Mutations in a helical minibinder against Profilin-2

The surface that the binder covered on Profilin-2 from Dictyostelium discoideum comprised part of a helix and neighbouring strands and loops, where nonpolar side chains lay among lysines. All structures and binding outcomes described here came from computation, not measurement.

The target sequence was: MTWQAYVDNNLLGAGFASAALLGAADGSVWAHSAGFNVAEGKAITALFQKDGAAFATGIHVAGKKYMAIKSDTRSAYGKLGAGGVVCVKTLTCIIVAVYDDKLQPGAAANIAEKLADYLIDNNC

The starting binder, 91 residues long, was: SKLEKKLEADAKELIDAQRKLAEYTLRMIKENRGDKKEQEAILQQFKKAVKDYMDYLKENYGGLKSYDKKLKQMKKMEKEYLKILKDEMSQ

Predicted starting complex, target first:
Amino acid sequence: MTWQAYVDNNLLGAGFASAALLGAADGSVWAHSAGFNVAEGKAITALFQKDGAAFATGIHVAGKKYMAIKSDTRSAYGKLGAGGVVCVKTLTCIIVAVYDDKLQPGAAANIAEKLADYLIDNNC
Amino acid sequence: SKLEKKLEADAKELIDAQRKLAEYTLRMIKENRGDKKEQEAILQQFKKAVKDYMDYLKENYGGLKSYDKKLKQMKKMEKEYLKILKDEMSQ
Repeated sequence: MTWQAYVDNNLLGAGFASAALLGAADGSVWAHSAGFNVAEGKAITALFQKDGAAFATGIHVAGKKYMAIKSDTRSAYGKLGAGGVVCVKTLTCIIVAVYDDKLQPGAAANIAEKLADYLIDNNC
Repeated sequence: SKLEKKLEADAKELIDAQRKLAEYTLRMIKENRGDKKEQEAILQQFKKAVKDYMDYLKENYGGLKSYDKKLKQMKKMEKEYLKILKDEMSQ
């Protein structure tokens, strides 16, 4: 399965409004949903360097700042309006997925964390 | 109602976030022992972040029957966390 297929099927197909996969080493965009342009890749990778990093800075994705509600070396979650963002780091990449009011925050987190588990289990 | 269920879910999420934020803030205060100005800045960041969580609930759920109960819970938790954080700052 290609990186774009994970975005399209596992993230957009599960109800996320926008999604991308970034390289964990440099924040480069490996795949993204149409129109979702993540320019903050380096800052996003920095969130996972130590617990709590997102509490200090917020989470900046595609020109928006999300209010951090979780921040550790694997996961950074943020809220903005009726939606939010879920960022989850695997061995080689970072899932970045934006949800709106059509997807419950708990479901959003579960979907993204399960994809991360699958990628990790496959040495990604 | 649907809106009351959303409030319950969001409030649970923000109550948990407040706990995590307090744990992070305590760690940052401990890491900055001997630097009272930085410790005070860290405490002010905590207060601002908690205010942002409460403002989020007010903006989205203000006026609902259970909103006042959730706000009261978060304020009680903030008071308890502030005591812990300030005790650490005074050593």

Each trial mutated the parent sequence, meaning the best binder so far, and mutations were carried forward only where stated. Mutated positions always belong to the binder.

Trial 1 changed E to Q at position 13 and Y to H at position 24, both in helix 1. E13 had touched target I69 and formed a salt bridge with target K79, while Y24 lay against target G52 and F55. The variant's predicted engagement with the target faded sharply. Q13 touched target I69 and P105 but lacked the salt bridge, and H24 kept both partners. The lost charge, the smaller ring or both may have been responsible.

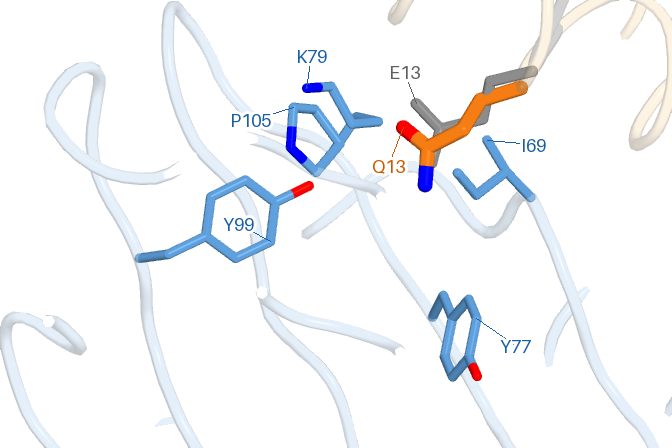
E to Q at position 13, with the old side chain gray, the new one orange, and target residues including I69, K79 and P105 blue. The close-ups each come from a single predicted structure, whose polar contacts are dashed; the description keeps to bonds found in a majority of the models.

Trial 2 changed N to Q at position 60, a helix 2 site without a stable target contact. As a result, a little predicted affinity was gained, and the mutation entered the parent sequence. Q60 rested against target loop residue G81, probably because its extra methylene extended its reach.

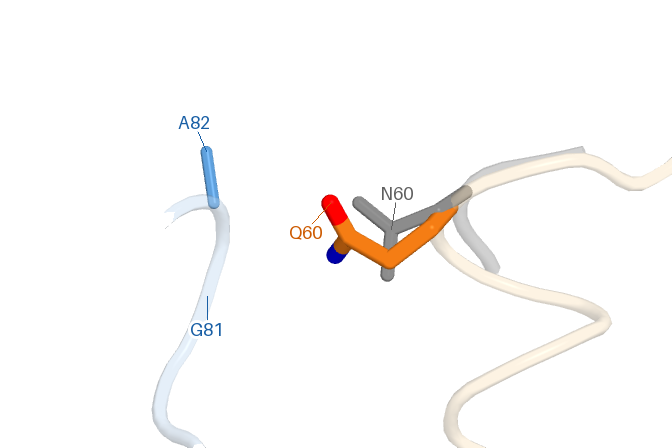
N to Q at position 60, with target G81 and A82.

Trial 3 changed Y to S at position 24 and Y to K at position 53. Y24 had covered target G52 and F55, while Y53, in helix 2, touched target M67 and hydrogen-bonded to the target's A68 backbone. When these were introduced, the modelled complex was far weaker. S24 only grazed target D51 and G52, whereas K53 kept the tyrosine's contacts. Lost aromatic surface was a likely cause, although neither mutation was tested alone.

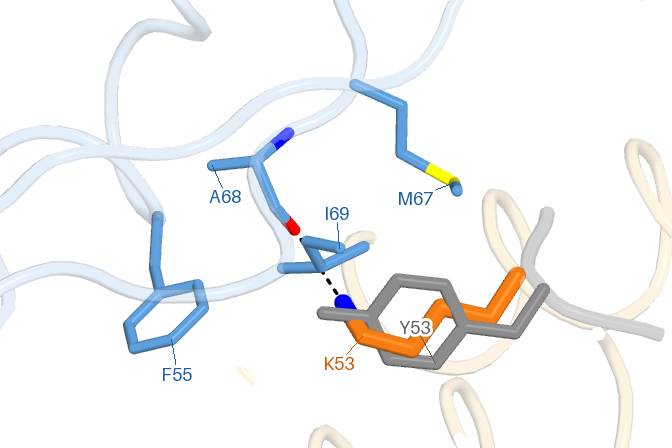
Y to K at position 53, with target F55, M67, A68 and I69.

Trial 4 changed L to F at position 57 in helix 2 and Y to N at position 81 in helix 3, neither in regular contact with the target. The model indicated that the interface stayed about as strong. Neither new side chain reached the target, which probably explained the tolerance.

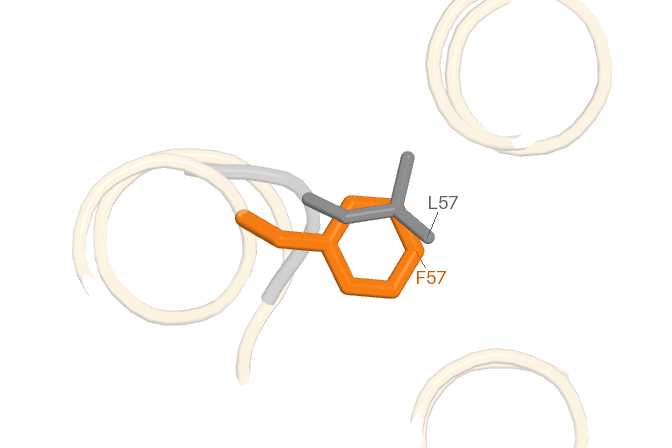
L to F at position 57, with no target residue near enough to draw.

Trial 5 changed A to M at position 17, where helix 1 met target I69. The variant's predicted engagement fell steeply. The binder could no longer be placed reliably, suggesting that this closely fitted site had no room for a long side chain.

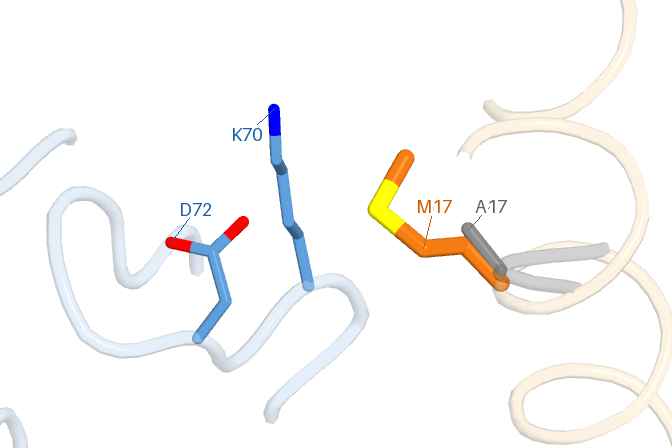
A to M at position 17, with the old binder overlaid on the new pose, and target K70 and D72.

Trial 6 changed R to K at position 33 in a loop and E to I at position 88 in helix 3, both lacking persistent target contacts. As a result, predicted affinity was essentially neither gained nor lost. Both replacements stayed off the interface, presumably why they mattered little.

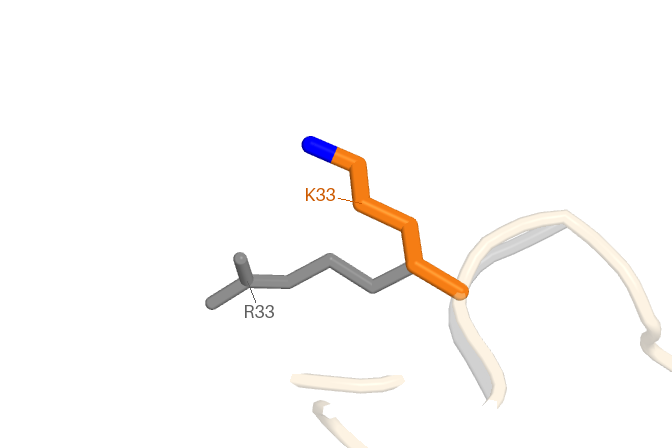
R to K at position 33, with no target residue in drawing range.

Trial 7 changed K to Y at position 20 and Y to D at position 56. K20, in helix 1, had touched target F55, while Y56, in helix 2, touched target M67, K79 and G81 and hydrogen-bonded to the G81 backbone. With both introduced, the modelled complex was about as tight. Y20 added target K70 and S71. D56 kept M67 and the hydrogen bond, and formed a salt bridge to K79 as binder E13 lost its own. Gains and losses may have cancelled.

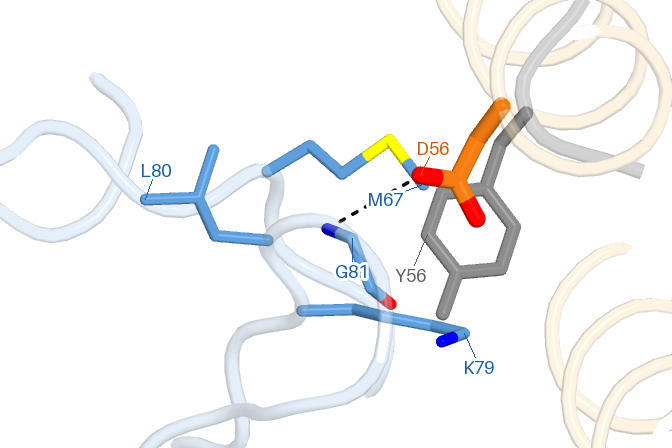
Y to D at position 56, with target M67, K79, L80 and G81.

Trial 8 changed E to L at position 13 and Q to N at position 60. E13 had engaged target I69 and K79, and Q60 target G81. According to the model, the pair weakened the interface. L13 kept only I69, N60 lost G81, and binder D10 also lost its salt bridge to K79. Reversing trial 2 probably contributed, as may leucine's inability to pair with lysine.

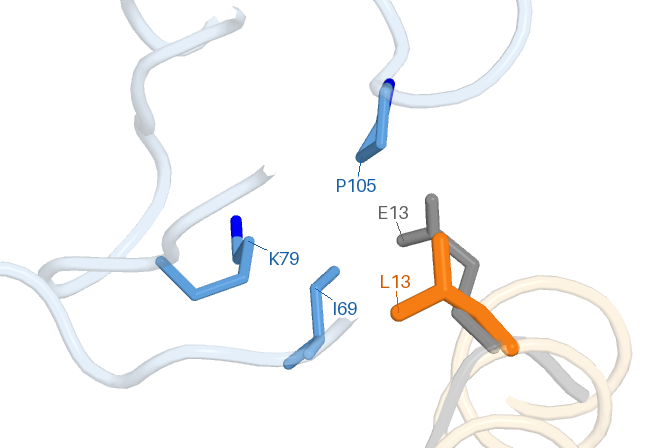
E to L at position 13, with target I69, K79 and P105.

Trial 9 changed R to K at position 33 and L to A at position 71 in helix 3, both outside the interface. The variant's predicted engagement probably faded. Neither new residue met the target, and binder Q60 left target G81. Because K33 had been tolerated in trial 6, suspicion fell on A71, which may have loosened the binder's own packing.

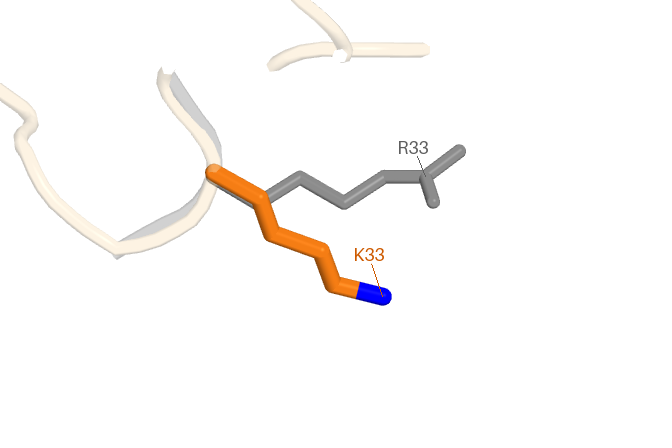
R to K at position 33, with no target residue close enough to show.

Trial 10 changed K to L at position 12 in helix 1 and V to A at position 50 in helix 2, neither with a lasting target contact. As a result, predicted affinity was gained, and both joined the parent sequence. No new contacts explained this. Leucine and alanine both favor helices, so a steadier fold was one possibility.

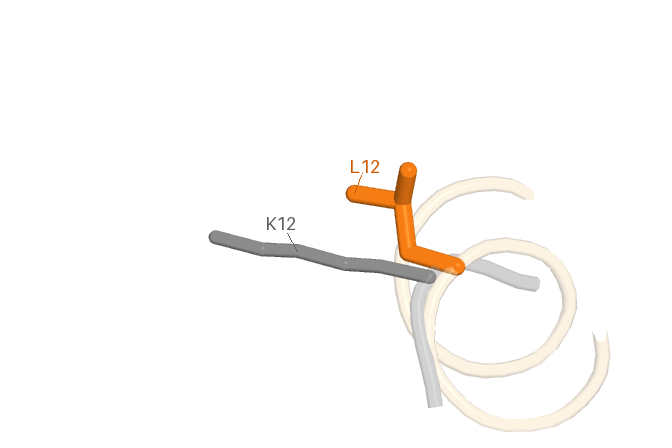
K to L at position 12, with no target residue near enough to draw.

Trial 11 changed M to D at position 77, a helix 3 site off the interface. When it was introduced, the modelled complex was weaker. D77 made no target contact, but helix 1 contacts shifted and binder Y56 lost its packing against target G81. Aspartate, charged and poor at forming helices, may have disturbed the fold.

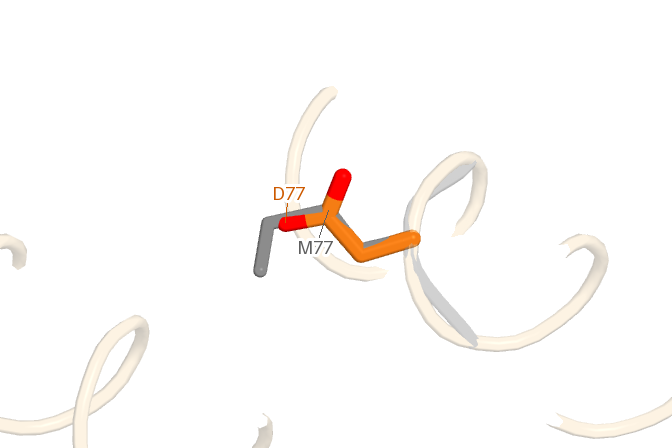
M to D at position 77, with the old binder overlaid on the new pose and no target residue in range.

Trial 12 changed M to E at position 28 in helix 1 and E to V at position 88. M28 had only brushed target K50, and E88 had no target partner. The model left the interface at about the same strength. E28 formed a salt bridge with K50, as did binder R27 with target D51, but such pairs may barely repay the cost of shedding water.

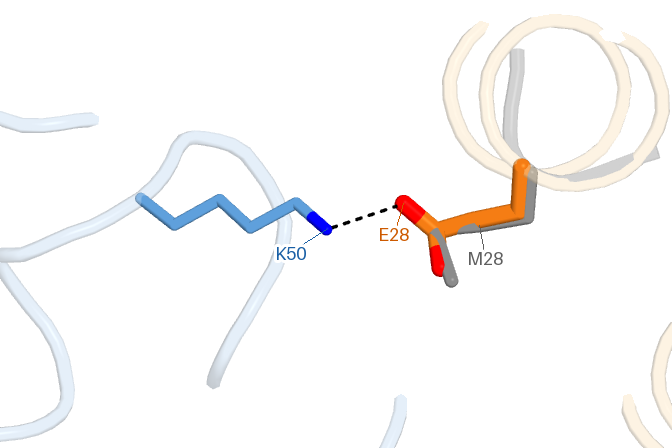
M to E at position 28, with target K50.

Trial 13 changed K to M at position 20, which had rested on target F55. The variant's predicted engagement remained steady. M20 lay against target K70 instead, apparently exchanging one modest contact for another.

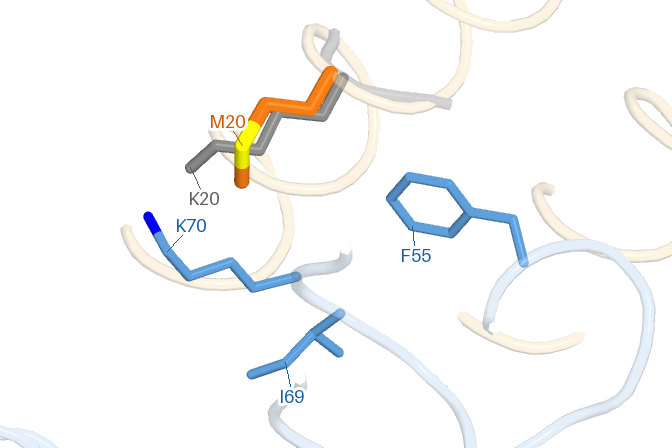
K to M at position 20, with target F55, I69 and K70.

Trial 14 changed D to M at position 52 and Q to Y at position 60, both in helix 2. D52 had skimmed target M67, and Q60 had touched target G81. Predicted affinity was little altered as a result. M52 lay against target K65 and M67, and Y60 kept G81, but binder D10 and E13 lost their salt bridges to target K79. Added nonpolar contact may have offset that loss.

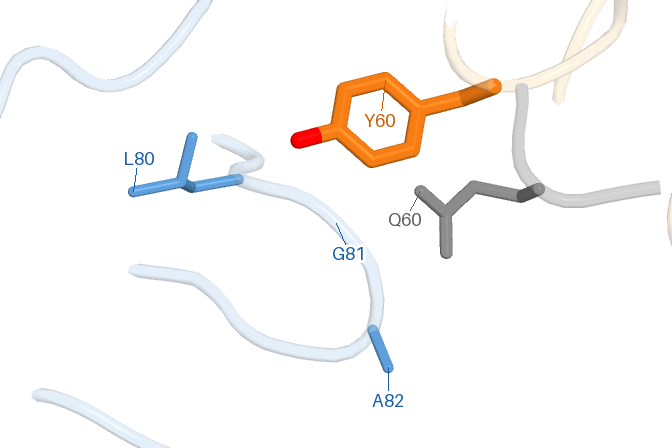
Q to Y at position 60, with target L80, G81 and A82.

Trial 15 changed M to E at position 28, in marginal contact with target K50, and M to R at position 54, a helix 2 site without a target partner. When both were introduced, the modelled complex was tighter, and the variant became the parent sequence. E28 both pressed against K50 and formed a salt bridge with it, while R54 stayed off the target. Binder A17 moved from target I69 to F55, and binder Y24 from target F55 to A53. Since E28 had brought no gain in trial 12, R54 or the combination may have mattered.

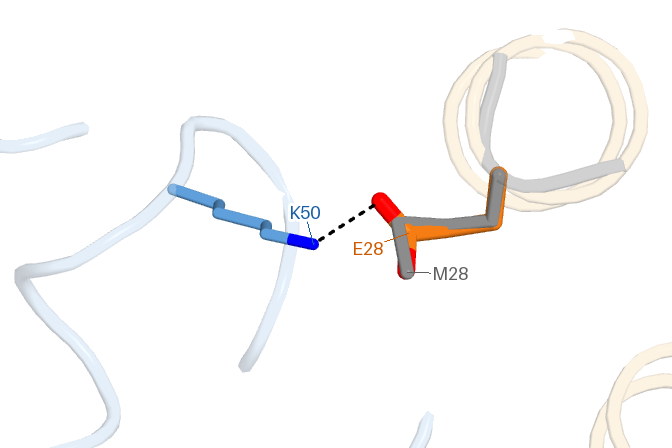
M to E at position 28, with the old binder overlaid on the new pose, and target K50.

Trial 16 changed A to E at position 9 and I to M at position 15, two helix 1 sites off the interface. The model indicated that they weakened binding. Neither replacement touched the target, but binder D10 lost its salt bridge to target K79 and binder E28 its packing against target K50, despite contacts gained elsewhere. A small displacement of helix 1 was a possible cause.

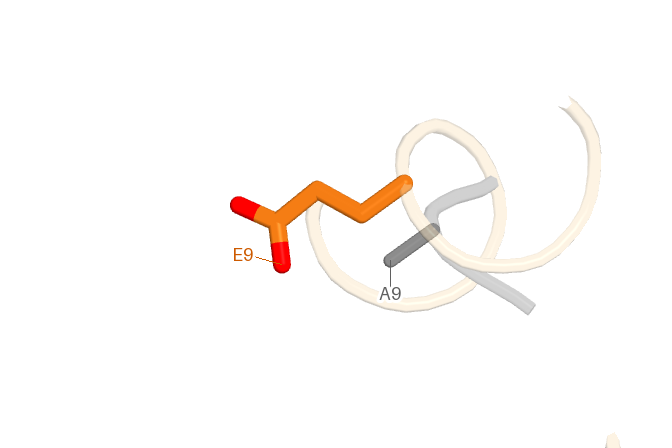
A to E at position 9, with no target residue in drawing range.

The best design came from trial 15 and was predicted to bind far better than the start. It carried the new residues L12, E28, A50, R54 and Q60, and its sequence was: SKLEKKLEADALELIDAQRKLAEYTLREIKENRGDKKEQEAILQQFKKAAKDYRDYLKEQYGGLKSYDKKLKQMKKMEKEYLKILKDEMSQ

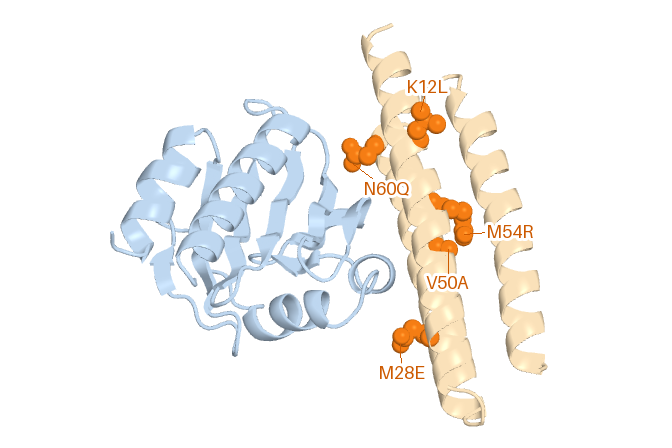
The final complex, with the target pale blue, the binder pale orange and side chains differing from the start as orange spheres.

Overall, the predictions favored a binder that covered the target's nonpolar patch around F55, A56, M67 and I69 with two helices. A small residue at binder position 17, leucine at 21 and tyrosines at 24 and 53 formed the centre, while Y53 and Y56 hydrogen-bonded to the target backbone at A68 and G81. Acidic residues met the surrounding lysines: binder D10 and E13 with target K79, binder E28 and E31 with target K50, and binder D52 with target K65, although individual salt bridges did not reliably improve predicted binding. Position 20 was permissive, positions 52 and 56 tolerated replacement within paired mutations, and glutamine was slightly preferred to asparagine at 60. The predictions disfavored bulk at 17, aspartate at 77, and the paired mutations that removed the charge at 13 or the tyrosines at 24 and 53. Positions away from the target moved predicted binding in both directions, suggesting that the supporting fold deserved as much care as the contacts.